# Side-chain swaps in a nanobody against an Acidobacteriota toxin

Target toxin, possibly a single domain: MAKYIITAQAEKDIDEILIYIATDNLDAALVFNNRLTDLFEMLADNTQAGRERPELKEELRSFPEDNYLIFYRLWGGKVAIVRVLYAARDLDELFA

Starting nanobody: EVQLVESGGGVVQPGGSLRLSCAASGSIYRINLMAWYRQAPGKQRELVALILSAGGTSSADSVKGRFTISRVNAKDTVYLQMNSLRPEDTALYYCYMNVIYSSGSAQYWGQGTLVTVSS

Co-folded model of the target and the binder:
């Protein structure tokens, strides 16, 4: 059983970021993907590492990586990656 | 343990086509990224194309319009359709996959399949 789950929306978020990077540099896209994978494993092992975000949604946490924020919550004792978003975005509407 | 098995390489004339395939075996939860690399004699290995779990793709400028990457998730298999082949496409082609397990992730490489484009 996987230690974490990636939601369908988070998979789309990640694909969009990786294609954006890959348009400029394919190798950089692979490096970023590996960093994300390592980070998700770390969050699954350290569920309290991210900043609580109750102003956005109950039980939501975020953790920074580069210019992006990883949003996750606990679901059935496992980490669920719910969004991966550019850090400068207005977030209020996305979690309302 | 995961093993990647490539096939489809061979000798072909300029302008010809080949289809490479690479299948993963073993106990796999998810493959979030699949890619093809190539290495010509005396050159550094280069990324040719990649495909992501939601289906997004990207490819190197040198192969755009000629090579198409695809995947069949039910078979844990990635393909590279190579059209309009040129002598400079001659290389050893390697499959790469980033595989997610319940306890972490790992990166795997195939042994390579040789593509030779010559008259």
């Amino acid at each position: 059983m996987a230690k974490y789950i990636i939601t369908a929306q988070a998979e789309k978020d990640i694909d969009e970021i990786l294609i954006y990077i890959a348009t400029d540099n394919l190798d950089a896209a692979l490096v970023f993907n590996n960093r994300l994978t390592d980070l998700f494993e770390m969050l699954a092992d350290n569920t309290q590492a991210g900043r609580e975000r109750p102003e956005l949604k109950e039980e939501l946490r975020s953790f920074p990586e580069d210019n992006y924020l990883i949003f996750y919550r606990l679901w059935g004792g496992k980490v669920a990656i719910v969004r991966v978003l550019y850090a400068a975005r207005d977030l209020d509407e996305l979690f309302a | 343990e995961v093993q990647l098995v490539e096939s489809g390489g061979g000798v072909v004339q300029p302008g010809g086509s080949l289809r490479l395939s690479c299948a993963a075996s073993g106990s796999i939860y998810r493959i979030n990224l699949m890619a093809w690399y190539r290495q010509a004699p005396g050159k550094q290995r280069e990324l040719v194309a990649l495909i992501l779990s939601a289906g997004g793709t990207s490819s190197a400028d040198s192969v755009k319009g000629r090579f198409t990457i695809s995947r069949v998730n039910a078979k844990d298999t990635v393909y590279l359709q190579m059209n309009s082949l040129r002598p400079e496409d001659t290389a050893l082609y390697y499959c790469y996959m980033n595989v997610i397990y319940s306890s972490g992730s790992a990166q795997y490489w195939g042994q390579g399949t040789l593509v030779t484009v010559s008259s």

The site spans the toxin's N-terminal stretch, Met1 to Ile6, and a helical surface from Glu11 to Glu41, where a hydrophobic patch (Leu18, Ile19, Leu26, Leu30) lies between polar side chains. All structures and binding outcomes here are computed, not measured.

Every swap is in the nanobody, numbered sequentially rather than by an antibody scheme. Each step is compared with the best design so far, the reference.

## Step 1: arginine 30 to isoleucine, glycine 56 to glutamate

Arg30 in CDR1 forms a salt bridge with target Glu11, and the backbone of Gly56 in CDR2 hydrogen-bonds to target Asp15. Predicted binding decreases, so the reference stays.

The variant has no reliable pose to inspect. A glutamate near Asp15 could be repelled, but neither swap is isolated.

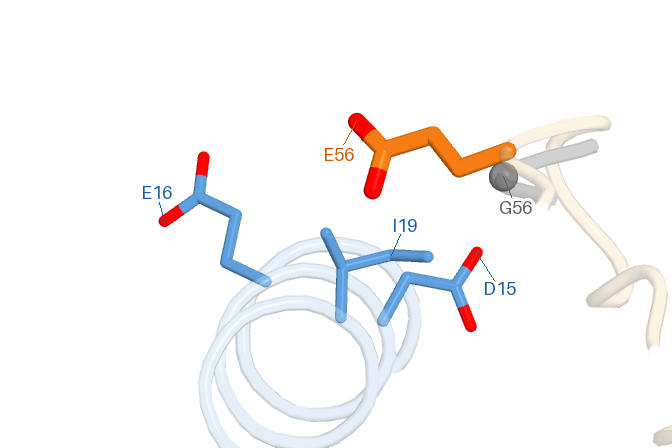
Glycine 56 to glutamate near target Asp15, Glu16 and Ile19, with the old side chain gray, the new one orange and target residues blue. Only one of the repeated predictions is pictured each time, with dashes for its possible hydrogen bonds; the description keeps to bonds found in a majority of the models.

## Step 2: serine 53 to alanine, serine 58 to alanine

In CDR2, Ser53 grazes target Glu11 and Asp15, while Ser58 grazes target Ile19, Ala22, Thr23 and Leu26. The computed verdict is beneficial, and both swaps carry forward.

Ala53 packs against Glu11, and Ala58 remains peripheral. Binder Tyr96 gains contacts with target Leu30 and Asn34, though binder Asn32 loses its bond to target Asn33. Shedding poorly used hydroxyls may ease burial.

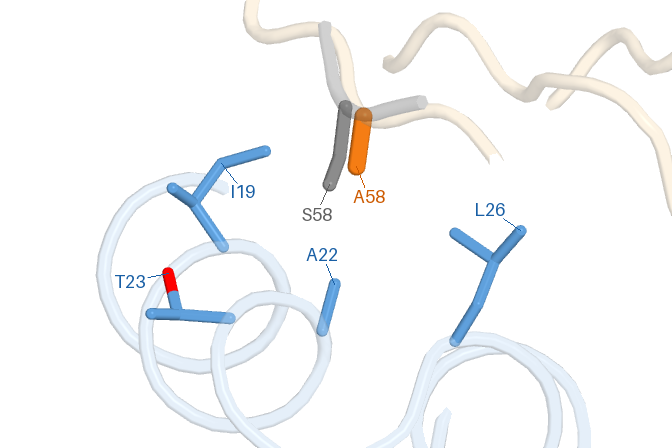
Serine 58 to alanine beside target Ile19, Ala22, Thr23 and Leu26.

## Step 3: alanine 53 to serine, asparagine 98 to phenylalanine

Ala53 rests on target Glu11, and Asn98 in CDR3 hydrogen-bonds to target Thr37. The modelled interaction is essentially unaffected, and neither swap is kept.

Ser53 bonds to Glu11 and target Asp15, and Phe98 packs on target Asn33 and Thr37. Binder Tyr29, Leu33 and Gly55 lose contacts, so gains and losses may cancel.

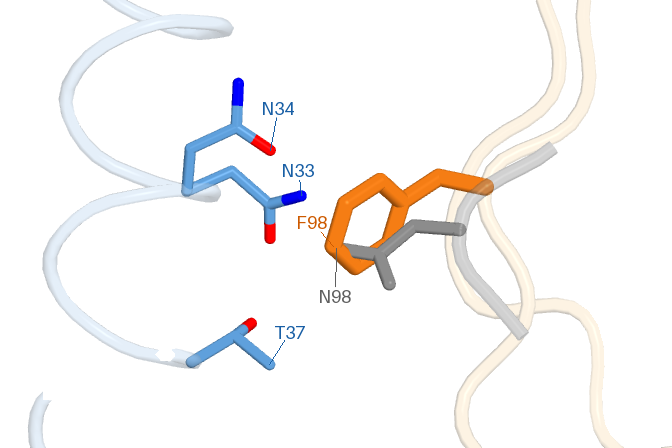
Asparagine 98 to phenylalanine near target Asn33, Asn34 and Thr37.

## Step 4: leucine 52 to glycine, tyrosine 96 to arginine

Leu52 in CDR2 covers target Asp15, Leu18 and Ile19. Tyr96 in CDR3 packs on target Leu30 and bonds to target Asn34. In the prediction, this variant performs like the reference, which stays.

Both new residues make only glancing contact, while the backbone of binder Ala53 gains a bond to Asp15. The contacts don't explain why losing so much packing costs so little.

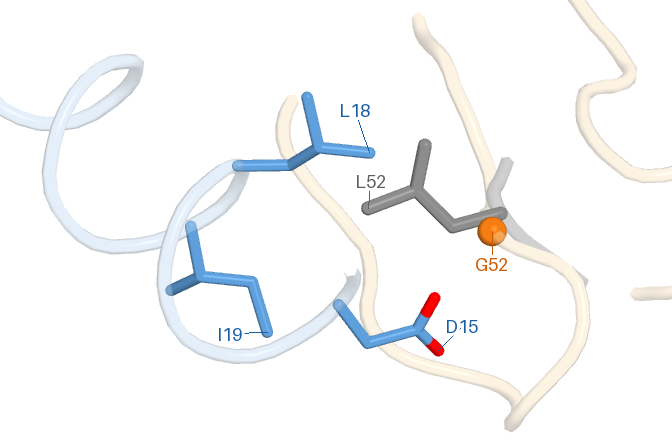
Leucine 52 to glycine opposite target Asp15, Leu18 and Ile19.

## Step 5: isoleucine 100 to tyrosine, serine 102 to methionine

Both CDR3 residues lie loosely along the target's N-terminus, Ile100 by Ala2, Tyr4 and Ile6, and Ser102 by Met1 to Lys3. Predicted binding shows no real change, so both swaps are dropped.

Tyr100 packs on target Ala2 and Tyr4 and bonds to the nearby backbone. Met102 packs on target Met1 and pairs backbones with Lys3. Perhaps ordering a flexible terminus costs what these contacts earn.

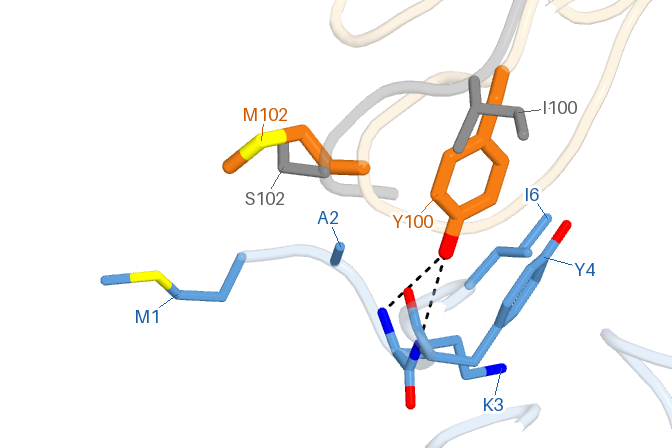
Isoleucine 100 to tyrosine and serine 102 to methionine along target Met1 to Tyr4 and Ile6.

## Step 6: leucine 52 to isoleucine, serine 59 to methionine

Leu52 packs on target Asp15, Leu18 and Ile19, and Ser59 in CDR2 brushes target Leu26. The pair is computed to be detrimental and is discarded.

Ile52 no longer packs on Ile19, Met59 stays marginal, and binder residues 54 to 56 lose their backbone bonds to Asp15. Since glycine at 52 was tolerated in step 4, a displaced loop seems likelier than lost packing, possibly from isoleucine's branching near the backbone.

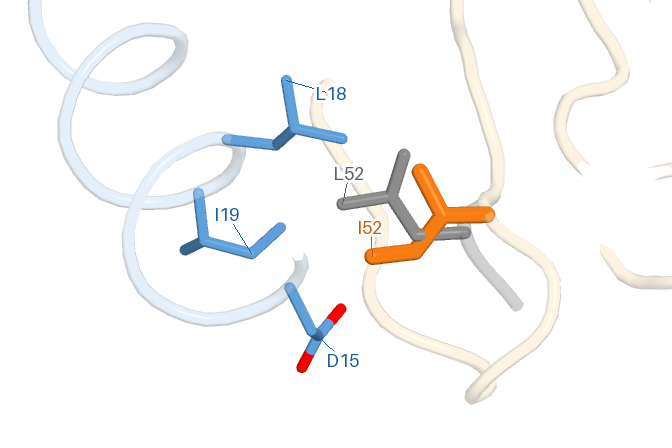
Leucine 52 to isoleucine against target Asp15, Leu18 and Ile19.

## Step 7: tyrosine 101 to leucine

Tyr101 in CDR3 only skims target Ala2 and Lys3. Interaction is predicted to be strongly favoured, and this becomes the reference.

Leu101 touches just as little. The gains are elsewhere: binder Ala54 packs on target Glu11, and binder Asn98 and Ser105 bond to target Asn34 and Tyr4, respectively. The effect looks indirect, perhaps through how CDR3 settles.

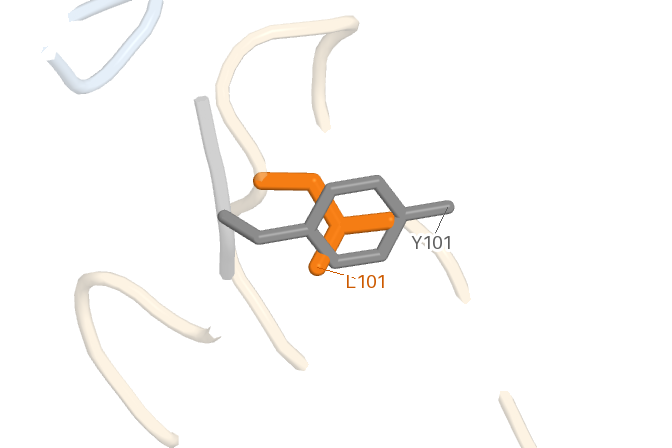
Tyrosine 101 to leucine, with no target residue close enough to draw.

## Step 8: asparagine 98 to tyrosine, serine 102 to phenylalanine

Asn98 bonds to target Asn34 and Thr37, while Ser102 grazes the target's N-terminus. The modelled variant falls far short of the reference and is dropped.

Tyr98 trades those bonds for packing, and Phe102 leans on target Met1. Binder Ile100 and Ser105 lose their hold on target Tyr4. The rings together may shift CDR3, although phenylalanine at 98 was tolerated in step 3.

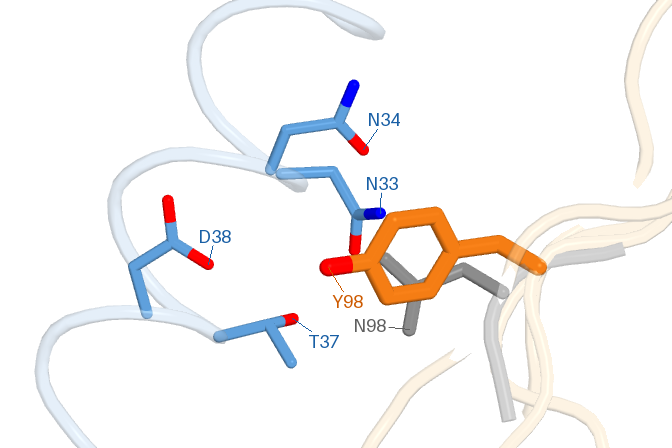
Asparagine 98 to tyrosine near target Asn33, Asn34, Thr37 and Asp38.

## Step 9: serine 105 to threonine, alanine 106 to glycine

In CDR3, Ser105 hydrogen-bonds with target Tyr4, Thr37 and Glu41, while Ala106 has no lasting contact. Predicted binding increases, and both swaps are kept.

Thr105 preserves those bonds and adds packing on Thr37, plausibly through its extra methyl. Gly106 stays off the target but could help the loop adjust.

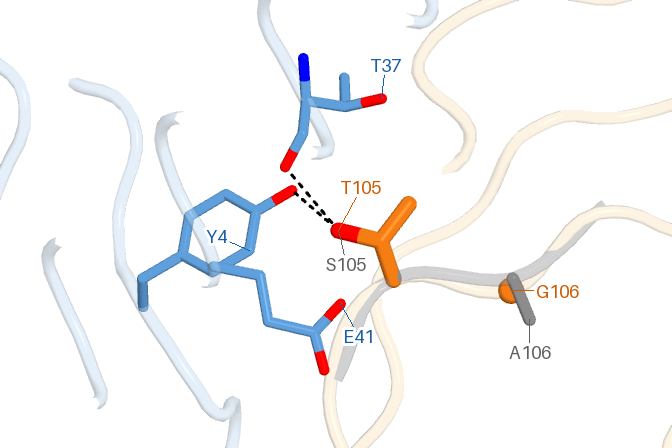
Serine 105 to threonine and alanine 106 to glycine near target Tyr4, Thr37 and Glu41.

## Step 10: asparagine 98 to serine, serine 102 to methionine

Asn98 bonds to target Asn34 and Thr37 and packs on the latter, while Ser102 skims the target's N-terminus. The computed effect is detrimental, so the reference holds.

Ser98 bonds to target Asn33 instead, and Met102 packs on target Met1, which binder Tyr29 releases. Serine may be too short to bridge asparagine's partners, but methionine could share the blame.

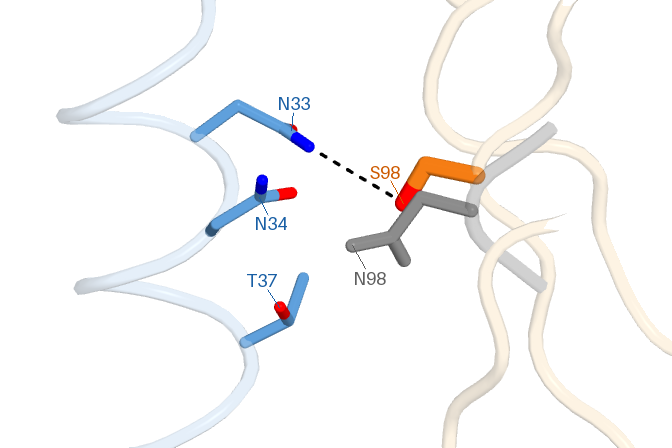
Asparagine 98 to serine near target Asn33, Asn34 and Thr37.

## Step 11: tyrosine 96 to serine

Tyr96 lies on target Leu30 and bonds to target Asn34. Interaction is predicted to be strongly disfavoured, and tyrosine stays.

Ser96 makes no stable contact, and binder Asn32, Leu47 and Asn98 also lose interactions. Arginine was tolerated here in step 4, on another background, so a large side chain may matter partly for supporting its neighbours.

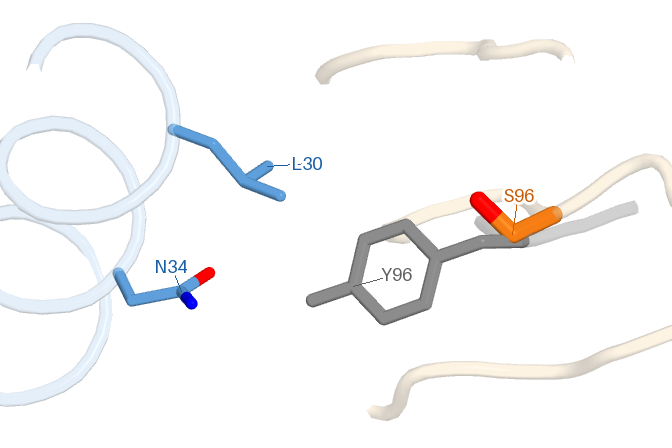
Tyrosine 96 to serine opposite target Leu30 and Asn34.

## Step 12: arginine 30 to serine, serine 59 to leucine

Arg30 packs on target Ile6 and Glu11, forming a salt bridge with the latter, while Ser59 brushes target Leu26. The variant outperforms the reference in the prediction and replaces it.

Ser30 has no persistent contact and Leu59 remains marginal, so the contacts don't explain the gain. The salt bridge appears dispensable, which casts more suspicion on Glu56 in step 1.

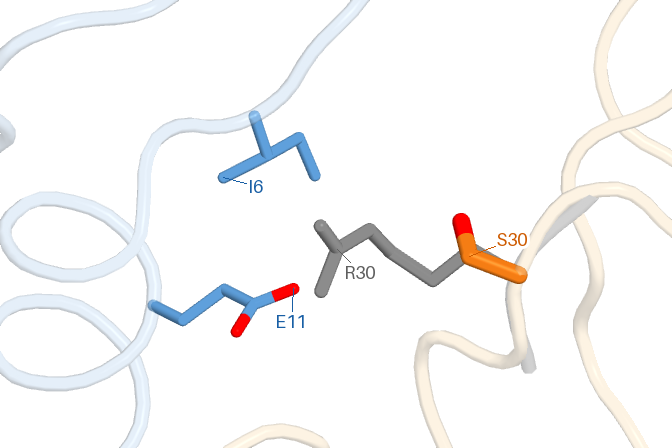
Arginine 30 to serine near target Ile6 and Glu11.

## Step 13: leucine 59 to isoleucine, leucine 101 to isoleucine

Leu59 grazes target Leu26, and Leu101 pairs backbones with target Lys3. Predicted binding is about unchanged, and both leucines stay.

Ile59 is equally peripheral, and Ile101 only skims target Ala2 and Lys3. Both positions seem to tolerate either isomer.

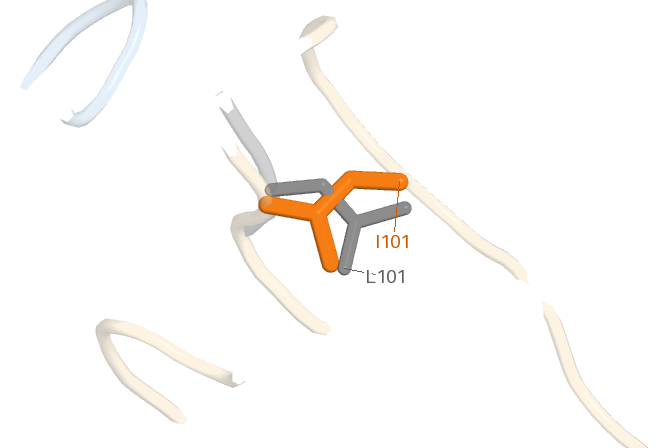
Leucine 101 to isoleucine, with no target residue near enough to show.

## Step 14: alanine 54 to histidine, threonine 105 to arginine

Ala54 in CDR2 sits against target Glu11, Lys12 and Asp15, while Thr105 links target Tyr4, Thr37 and Glu41. The computed verdict is strongly detrimental, and neither swap survives.

His54 keeps alanine's contacts, but neighbouring Ala53 loses its own. Arg105 forms a salt bridge with target Asp38 and holds Thr37, yet abandons Tyr4 and Glu41. Either bulky residue could be unsettling a close fit.

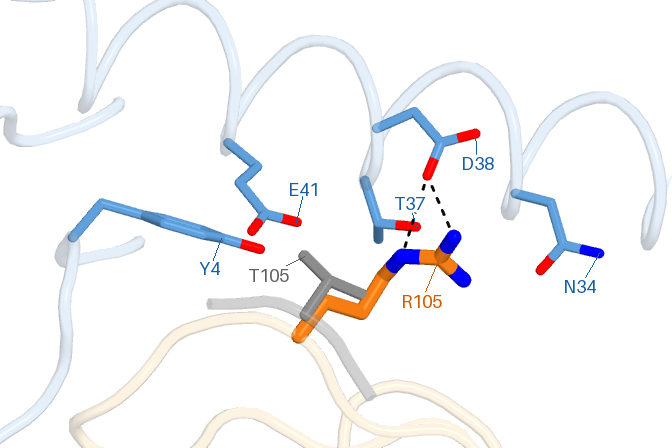
Threonine 105 to arginine among target Tyr4, Asn34, Thr37, Asp38 and Glu41.

## Step 15: leucine 101 to tyrosine

Leu101 meets target Lys3 backbone to backbone. With tyrosine restored, modelled interaction is disfavoured, so leucine stays.

The backbone bond survives, but binder Asn32 and Thr105 lose some contact with target Thr37. As in step 7, this side chain seems to act indirectly.

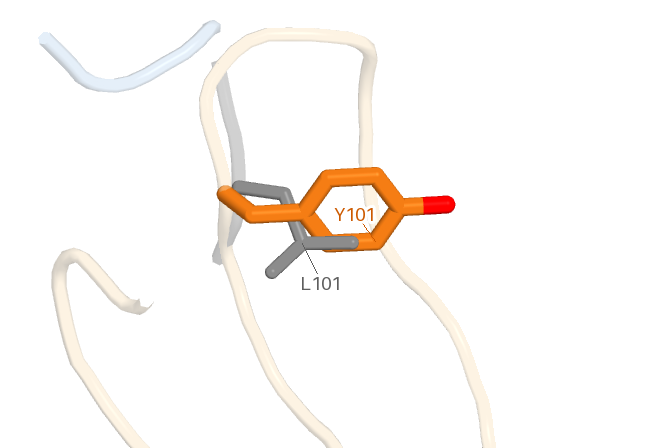
Leucine 101 to tyrosine, with no target residue within drawing range.

## Step 16: alanine 58 to phenylalanine

Ala58 lightly touches target Ile19, Ala22 and Leu26. The variant is predicted to underperform the reference by a wide margin and is dropped.

Phe58 packs on those residues, but binder Leu52 loses target Ile19, and binder Leu47 and Asn32 lose target Asp27 and Thr37, respectively. The ring probably wedges the surfaces apart.

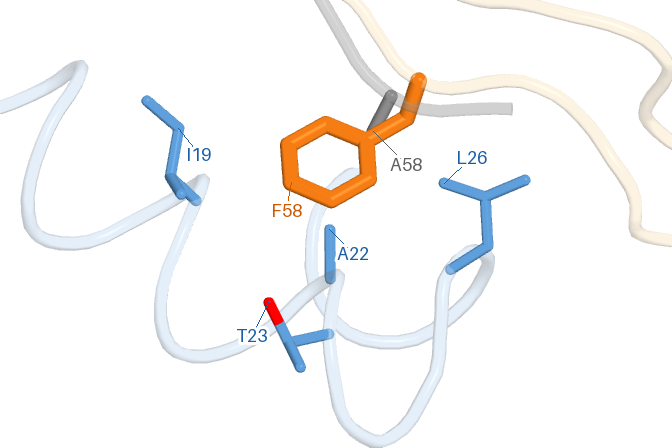
Alanine 58 to phenylalanine against target Ile19, Ala22, Thr23 and Leu26.

## The best design and what this target wants

The best design comes from step 12: EVQLVESGGGVVQPGGSLRLSCAASGSIYSINLMAWYRQAPGKQRELVALILAAGGTALADSVKGRFTISRVNAKDTVYLQMNSLRPEDTALYYCYMNVILSSGTGQYWGQGTLVTVSS

It carries Ser30, Ala53, Ala58, Leu59, Leu101, Thr105 and Gly106, has a confidently modelled interface, and is predicted to bind far better than the start.

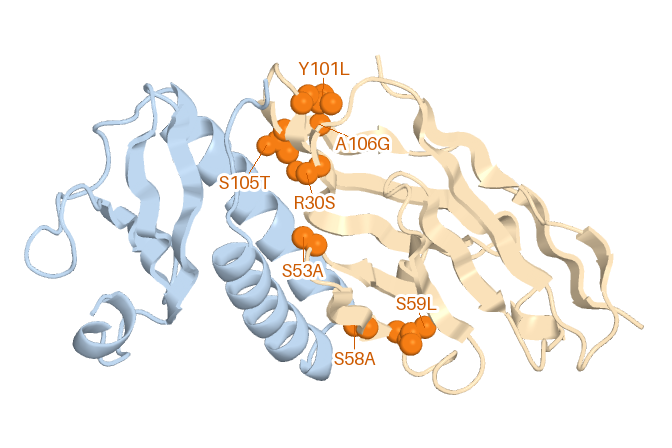
The final complex, with the target pale blue, the binder pale orange and side chains that differ from the start as orange spheres.

The predictions favour hydrophobic cover over target Leu26 and Leu30, supplied by binder Tyr37, Leu47, Leu50 and Tyr96. In CDR2, they favour leucine at 52 and small residues from 53 to 56, whose backbone holds target Asp15. Position 58 does best small.

In CDR3, the favoured set is tyrosine at 96, asparagine at 98 for target Asn34 and Thr37, an aliphatic residue at 101, and threonine at 105 for target Tyr4, Thr37 and Glu41. Evidence for 52 to 56, 98 and 105 comes only from paired swaps.

The clearest things to avoid are phenylalanine at 58, tyrosine at 101 and serine at 96. Extra packing or a salt bridge is no guarantee of better predicted binding, especially when neighbouring contacts give way.